# Fitting a nanobody to elongation factor 1-beta

The surface this nanobody covers is mostly β-strand, with hydrophobic side chains lying among charged ones and backbone groups available for hydrogen bonds. It belongs to elongation factor 1-beta from a Thermoproteota archaeon. Every structure and outcome here comes from computation, with nothing measured in an assay.

Target: MGSVLMEIRVLLEVETDHEKVLESIRDSLSVSNAELLDFNKVPIAFGIEALNLLIRAPEEEEITTKVLDGIKNVEGVSSVEIGRTSRM

Starting nanobody: QVQLVESGGGSVQAGGSLRLSCAASGNIADTYTVGWFRQAPGKEREGVAALIPKYDATYYADSVKGRFTVSLDNAKNTVYLQMNSLKPEDTALYYCAAVRLGGGIPLLEPENYAYWGQGTQVTVSA

The predicted pose of the binder on its target:
């Protein structure tokens, strides 16, 4: 069974505690048997930050949609954008 | 601080293979992401492949997927780029680069990398 590597960009709501968001993202990912490998945080505008995520997930039908939907539902997330993906 | 030295470049006909080496002066296996980049004349430097040894994770640009393989020999502290089925459009100056974990996301963006080698030329003739 193969894996897929996903780069995902998450915009945070104003004045959001990114550590709490990351904890919730990890919980959401575990439901899909996915794993947050690494991340960084970047400023976008006054009071608005983004998280760049590197996620490893099983190569399964609709895995990208499941991962994105899970992250979109996390409190403090204003938007989610998928970047590059690559099979491992 | 890490120093990187590439080697293994050369000239080859289309369809051929080359293996590039990136020797590192320090231990890269546990705390670094390593990327391979290339720059053809008149073009911007572009990401080719990345390796995150800590997670045994590899990542490839679509243009090279299936043809190129990145790997680490931890004993020699050397990263390799195996390039198979080479095409003329692969002609470029190839660089290895490294950055501490967290810093290299997105993985194929040159501006995210802190340490760079001098580059090794790969020329693929039709």
């Amino acid at each position: 069974m193969g894996s897929v590597l996903m780069e995902i960009r998450v915009l945070l709501e104003v004045e959001t505690d990114h550590e709490k968001v990351l904890e919730s993202i990890r919980d959401s990912l575990s439901v899909s048997n996915a794993e947050l490998l690494d991340f960084n945080k970047v400023p976008i505008a006054f009071g608005i930050e983004a998280l760049n995520l590197l996620i490893r997930a099983p190569e399964e039908e609709e895995i990208t949609t499941k991962v994105l939907d899970g992250i979109k539902n996390v409190e403090g997330v204003s938007s989610v954008e998928i970047g590059r993906t690559s099979r491992m | 601080q890490v120093q990187l030295v590439e080697s293994g470049g050369g000239s080859v006909q289309a369809g051929g293979s080359l293996r590039l080496s990136c020797a590192a002066s320090g231990n890269i296996a546990d705390t670094y992401t390593v990327g391979w980049f290339r720059q053809a004349p008149g073009k911007e430097r572009e990401g080719v492949a990345a390796l995150i040894p800590k997670y045994d994770a590899t990542y490839y640009a679509d243009s090279v997927k299936g043809r190129f393989t990145v790997s680490l020999d931890n004993a020699k502290n050397t990263v390799y780029l195996q390039m198979n089925s080479l095409k003329p459009e692969d002609t470029a100056l190839y660089y290895c680069a490294a950055v501490r974990l967290g810093g290299g996301i997105p993985l194929l963006e040159p501006e995210n990398y802190a340490y760079w080698g001098q580059g090794t030329q790969v020329t693929v003739s039709a």

Numbering is sequential along each chain, not by an antibody scheme. The binder's CDR2 meets target Leu37 and Arg56 and a patch around Leu5, while CDR3 lies along target Asp38 to Asn40 and reaches Leu54. Each step alters the template, the best binder so far.

## Step 1

Binder Thr33 in CDR1 makes no lasting contact. Tyr55 in CDR2 rests on target Leu37 and hydrogen-bonds to its backbone, while its own backbone bonds to Arg56. Suppose Thr33Ile/Tyr55His were present. Would binding suffer?

Prediction: No, it improves, and both substitutions enter the template. His55 keeps the tyrosine's interactions, Ile33 grazes target Asp38, and binder Leu101 now packs against Asp38. Neither substitution can be credited separately.

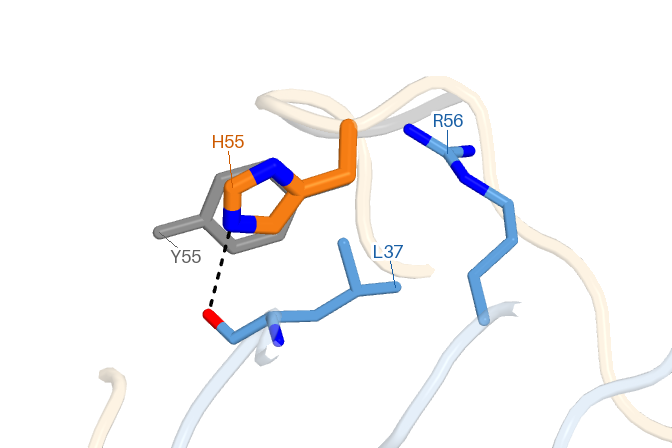
Tyr55His beside target Leu37 and Arg56, with the old side chain gray, the new one orange and target residues blue. In every panel, a dashed line is a polar contact in that particular model; the description keeps to bonds found in a majority of the models.

## Step 2

Binder His55 both packs and hydrogen-bonds at target Leu37. Is binding gained or reduced with His55Ala?

Prediction: Reduced. Alanine still touches Leu37 and keeps the backbone bond to Arg56, but loses the bond to Leu37. New contacts elsewhere do not compensate, suggesting that the ring contributes something a methyl group cannot.

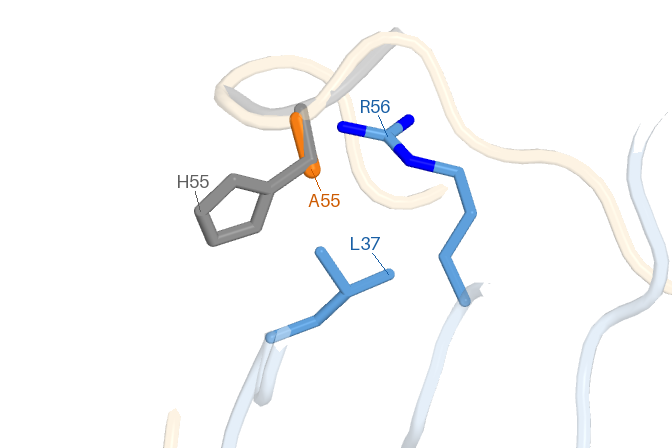
His55Ala with target Leu37 and Arg56.

## Step 3

Binder Tyr59 in CDR2 covers target Leu5, Glu7 and Arg84 to Ser86; Pro106 in CDR3 brushes Glu7. Consider Tyr59Arg/Pro106His. Does it raise, lower or preserve binding?

Prediction: It lowers it. Arg59 forms a salt bridge with Glu7, and His106 hydrogen-bonds there too. However, Arg59 sits near the like-charged Arg84, and CDR3 loses backbone bonds to target Asn40 and Glu7. Those costs may outweigh the gains.

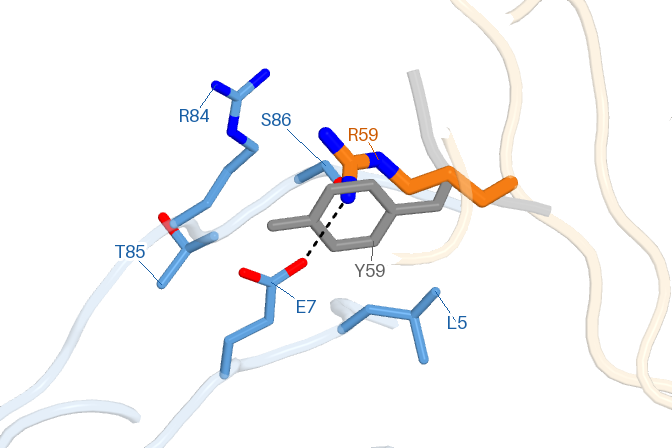
Tyr59Arg with target Leu5, Glu7, Arg84, Thr85 and Ser86.

## Step 4

Binder Tyr59 also hydrogen-bonds to the backbone of target Arg84. Would Tyr59Val make a poorer binder?

Prediction: No, a better one, so Val59 joins the template. It only skims Leu5, Arg84 and Ser86. Binder Ile105 gains a backbone bond to target Asn52, while Gly102 loses one to Asn40. Perhaps a smaller side chain lets the loops settle more comfortably.

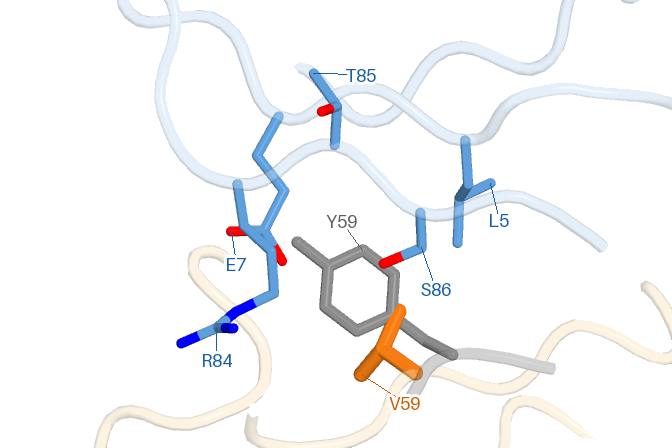
Tyr59Val with target Leu5, Glu7, Arg84, Thr85 and Ser86.

## Step 5

In CDR3, Leu101 packs against target Asp38, and the backbone of Gly102 hydrogen-bonds to it. Is binding gained or reduced with Leu101Tyr/Gly102Arg?

Prediction: Greatly reduced, with no reliable docking arrangement. Arginine might seem to suit an aspartate, but the added bulk may crowd this close approach. Either substitution could be responsible.

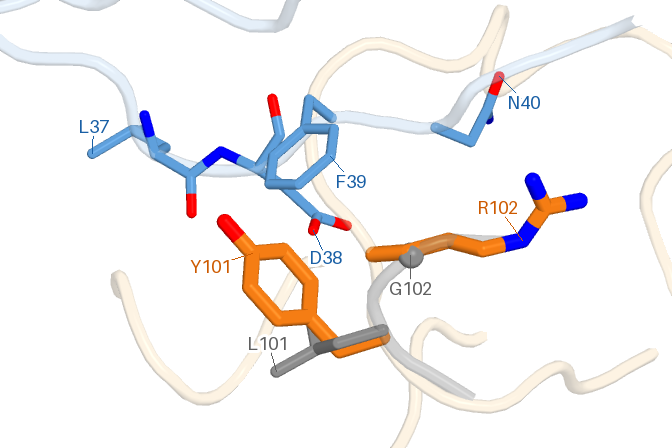
Leu101Tyr/Gly102Arg overlaid on the template's pose, with target Leu37, Asp38, Phe39 and Asn40.

## Step 6

In CDR2, Ile52 lightly touches target Leu54, and Ala57 nestles against Leu5 and Met88. Does Ile52Asp/Ala57Leu raise, lower or preserve binding?

Prediction: It lowers it sharply, leaving the complex uncertain. Aspartate may put a charge in hydrophobic surroundings, and leucine may overfill the space that alanine occupies.

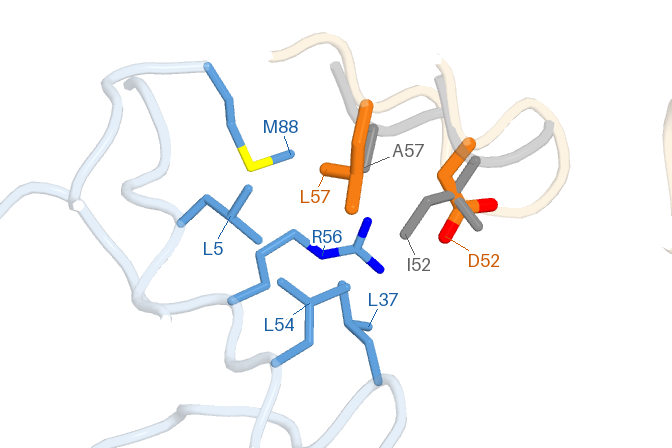
Ile52Asp/Ala57Leu near target Leu5, Leu37, Leu54, Arg56 and Met88.

## Step 7

Binder His55 lies on target Leu37. Ile105 in CDR3 packs against Asp38, Phe39 and Asn52 to Leu54, with backbone bonds to Asn40 and Asn52. Suppose His55Gly/Ile105Trp were present. Would binding weaken?

Prediction: Yes, greatly. Gly55 keeps only its bond to Arg56. Trp105 reaches toward Glu7, Ile8 and Arg9, abandoning Asp38, Phe39 and both original backbone bonds. Losses at both sites probably matter.

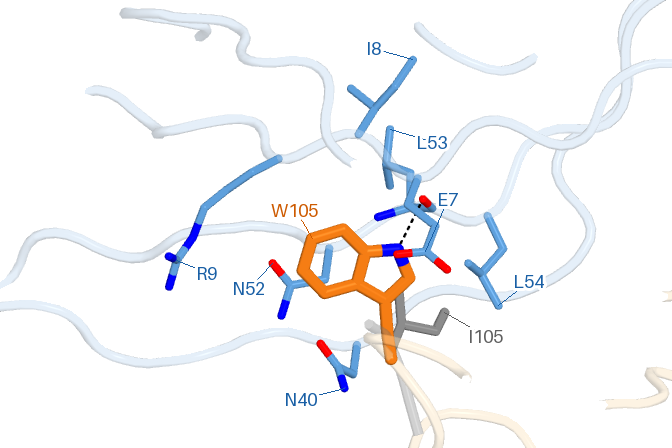
Ile105Trp with target Glu7, Ile8, Arg9, Asn40, Asn52, Leu53 and Leu54.

## Step 8

Binder Val59 skims target Leu5, Arg84 and Ser86, while Pro110 in CDR3 has no stable contact. Is binding gained or reduced with Val59Tyr/Pro110Glu?

Prediction: Reduced. Tyr59 packs against all three residues, Glu110 makes no lasting contact, and binder Ile105 loses target Leu53. The result agrees with step 4, although removing the proline may also affect the loop.

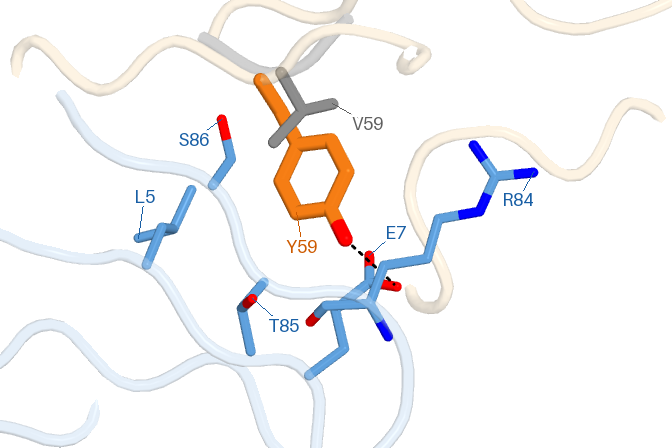
Val59Tyr with target Leu5, Glu7, Arg84, Thr85 and Ser86.

## Step 9

Binder Gly102 meets target Asp38 through its backbone. Consider Gly102Trp. Does it raise, lower or preserve binding?

Prediction: It lowers it drastically, and no dependable pose emerges. This substitution stands alone, so the position itself is sensitive. The loop probably needs glycine's small size or its unusual backbone freedom.

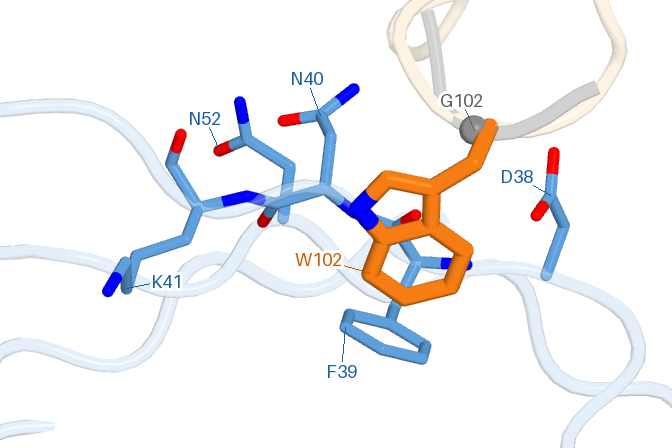
Gly102Trp overlaid on the template's pose, with target Asp38, Phe39, Asn40, Lys41 and Asn52.

## Step 10

Binder Val59 makes only light contact around target Leu5. Suppose Val59Ile added one carbon. Would the binder be poorer?

Prediction: Yes, poorer. Ile59 packs against Leu5, Glu7, Arg84 and Ser86, and other contacts appear elsewhere. These gains do not explain the decline, though the result fits a preference for a small residue here.

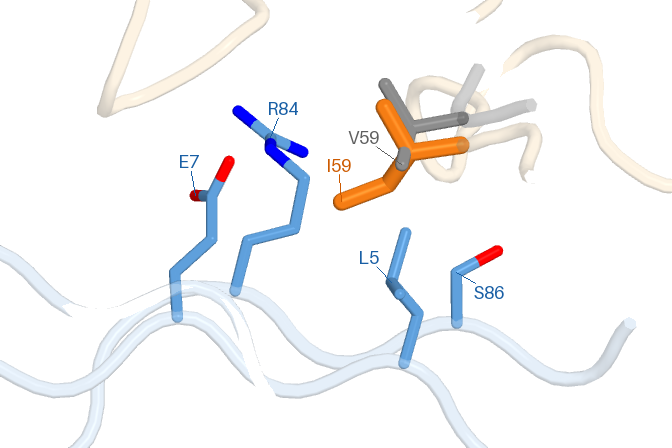
Val59Ile with target Leu5, Glu7, Arg84 and Ser86.

## Step 11

Binder Leu101 rests on target Asp38, and Ile105 spans Asp38, Phe39 and Asn52 to Leu54. Is binding gained or reduced with Leu101Phe/Ile105Val?

Prediction: Much reduced. Phe101 still meets Asp38, and Val105 keeps both backbone bonds but no longer reaches Phe39. Lost hydrophobic packing or an awkward ring could contribute, although the contacts change little for so large a drop.

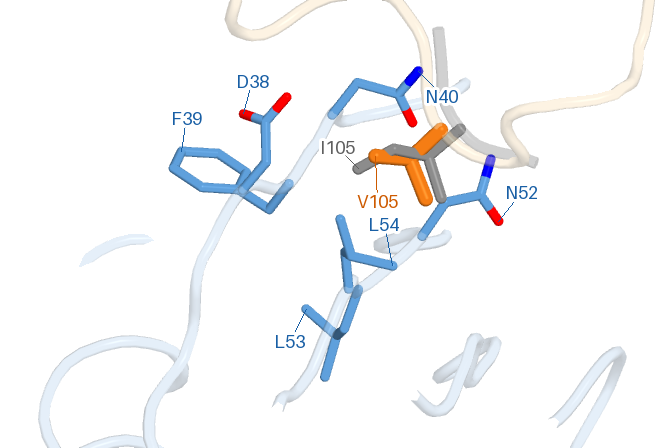
Ile105Val with target Asp38, Phe39, Asn40, Asn52, Leu53 and Leu54.

## Step 12

Binder Gly102 bonds to target Asp38, and Leu108 in CDR3 lies against Arg84. Does Gly102His/Leu108Glu raise, lower or preserve binding?

Prediction: It lowers it severely, with no credible pose. Glutamate could pair with Arg84, but the target's acidic Glu7 is also nearby. Losing Gly102 may suffice to explain the result, so the effect of Glu108 remains unknown.

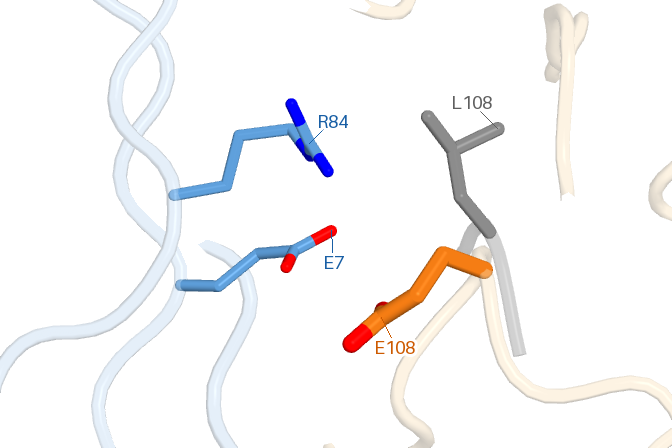
Leu108Glu overlaid on the template's pose, with target Glu7 and Arg84.

## Step 13

Binder His55 offers target Leu37 both a ring and a hydrogen bond. Would His55Phe make a poorer binder?

Prediction: No, about as good as before, and the template keeps histidine. Phe55 loses the bond to Leu37 but retains the packing and the backbone bond to Arg56. Set beside the alanine result, this suggests that the ring matters more than its hydrogen bond.

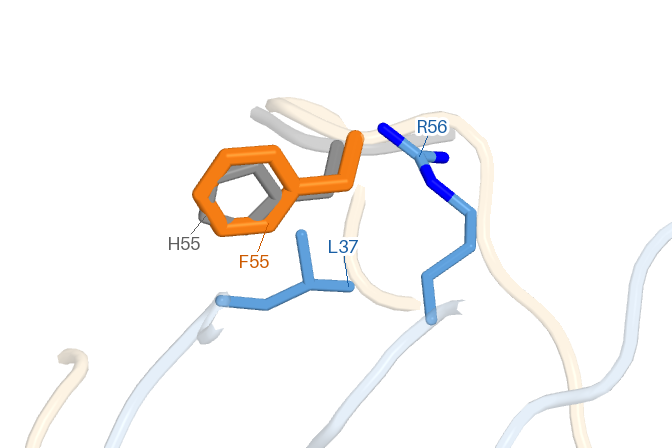
His55Phe with target Leu37 and Arg56.

## Step 14

Binder Ile33 grazes target Asp38, and Gly103 in CDR3 grazes Asn40. Is binding gained or reduced with Ile33Thr/Gly103Arg?

Prediction: Gained, and both substitutions are carried forward. The restored Thr33 has no lasting contact, and Arg103 only brushes Asn40, so the contacts offer no explanation. Positive charge might suit the acidic target, but neither substitution is tested alone.

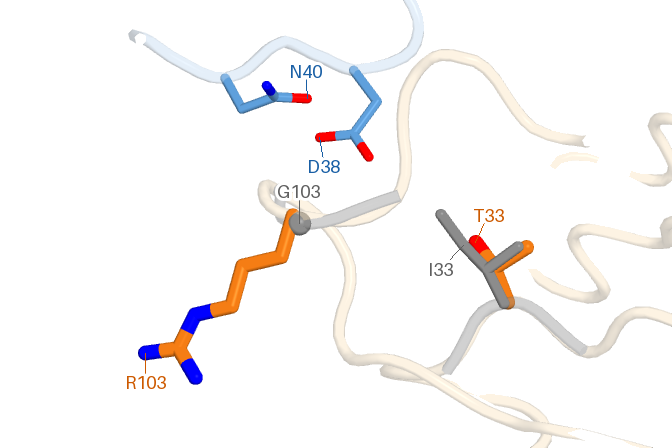
Ile33Thr/Gly103Arg with target Asp38 and Asn40.

## Step 15

Binder Ile105 bridges the strands carrying target Phe39 and Leu54. Leu107 in CDR3 packs on Leu54 and bonds through its backbone to Glu7. Consider Ile105Met/Leu107Lys. Does it raise, lower or preserve binding?

Prediction: It lowers it greatly. Met105 gains Glu7 but loses Asp38 and the backbone bond to Asn40. Lys107 keeps its backbone bond and forms a salt bridge with Asp38, but leaves Leu54. The charge pair apparently cannot repay these losses.

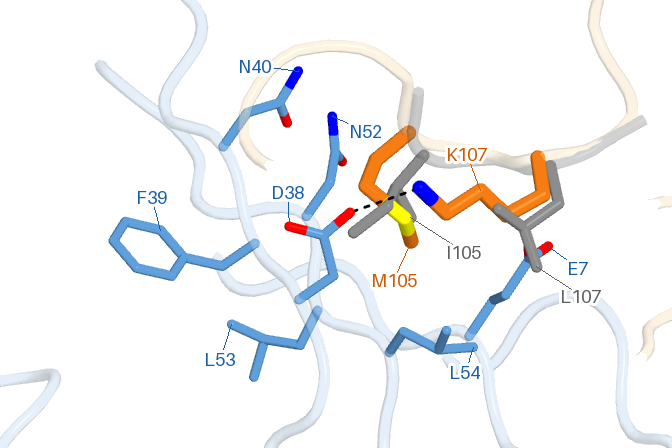
Ile105Met/Leu107Lys with target Glu7, Asp38, Phe39, Asn40, Asn52, Leu53 and Leu54.

## Step 16

Binder Gly102 bonds to target Asp38, while Leu107 contacts Leu54 and Glu7. Suppose Gly102Ser/Leu107Asp were present. Would binding suffer?

Prediction: Yes, badly, and no trustworthy arrangement is found. Even serine may disturb the glycine position, while aspartate replaces a hydrophobic contact with negative charge near Glu7. Their effects cannot be separated.

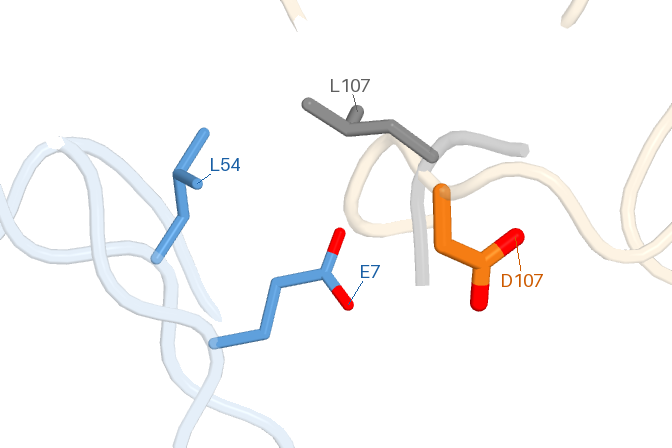
Leu107Asp with target Glu7 and Leu54.

## What does this target want from a binder?

The best design comes from step 14 and differs from the start by Tyr55His/Tyr59Val/Gly103Arg. It is predicted to bind far better, with a confidently modelled interface.

Final nanobody: QVQLVESGGGSVQAGGSLRLSCAASGNIADTYTVGWFRQAPGKEREGVAALIPKHDATVYADSVKGRFTVSLDNAKNTVYLQMNSLKPEDTALYYCAAVRLGRGIPLLEPENYAYWGQGTQVTVSA

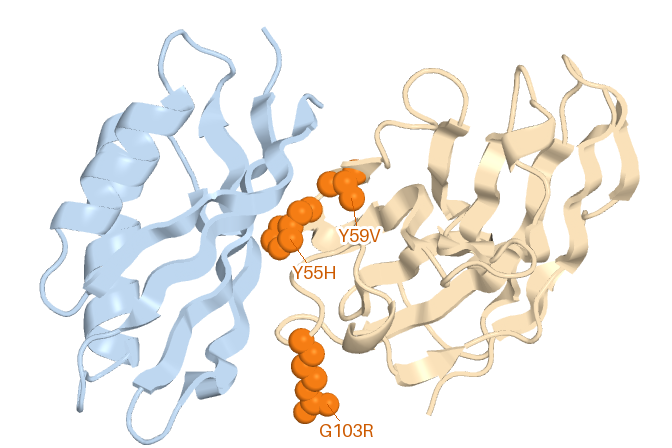
The final complex, with the target pale blue, the binder pale orange and side chains that differ from the start as orange spheres.

The predictions favor a CDR3 that combines backbone hydrogen bonds with aliphatic packing. Gly102 approaches target Asp38, Ile105 bridges Phe39 and Leu54, and Leu107 covers Leu54 while bonding to Glu7. Leu101 and Leu108 add packing on Asp38 and Arg84. Of these binder positions, only 102 is changed alone, so the case for the others is less direct. Arginine is accommodated at 103.

In CDR2, they favor a ring at 55, either histidine or phenylalanine, against target Leu37, and a compact valine at 59. More tentatively, they favor keeping Ile52 and the small Ala57, which sits by target Leu5 and Met88.

They argue against replacing Gly102, enlarging residue 59, or buying salt bridges at the cost of hydrophobic packing and backbone bonds. On this surface, more contact does not reliably mean better predicted binding.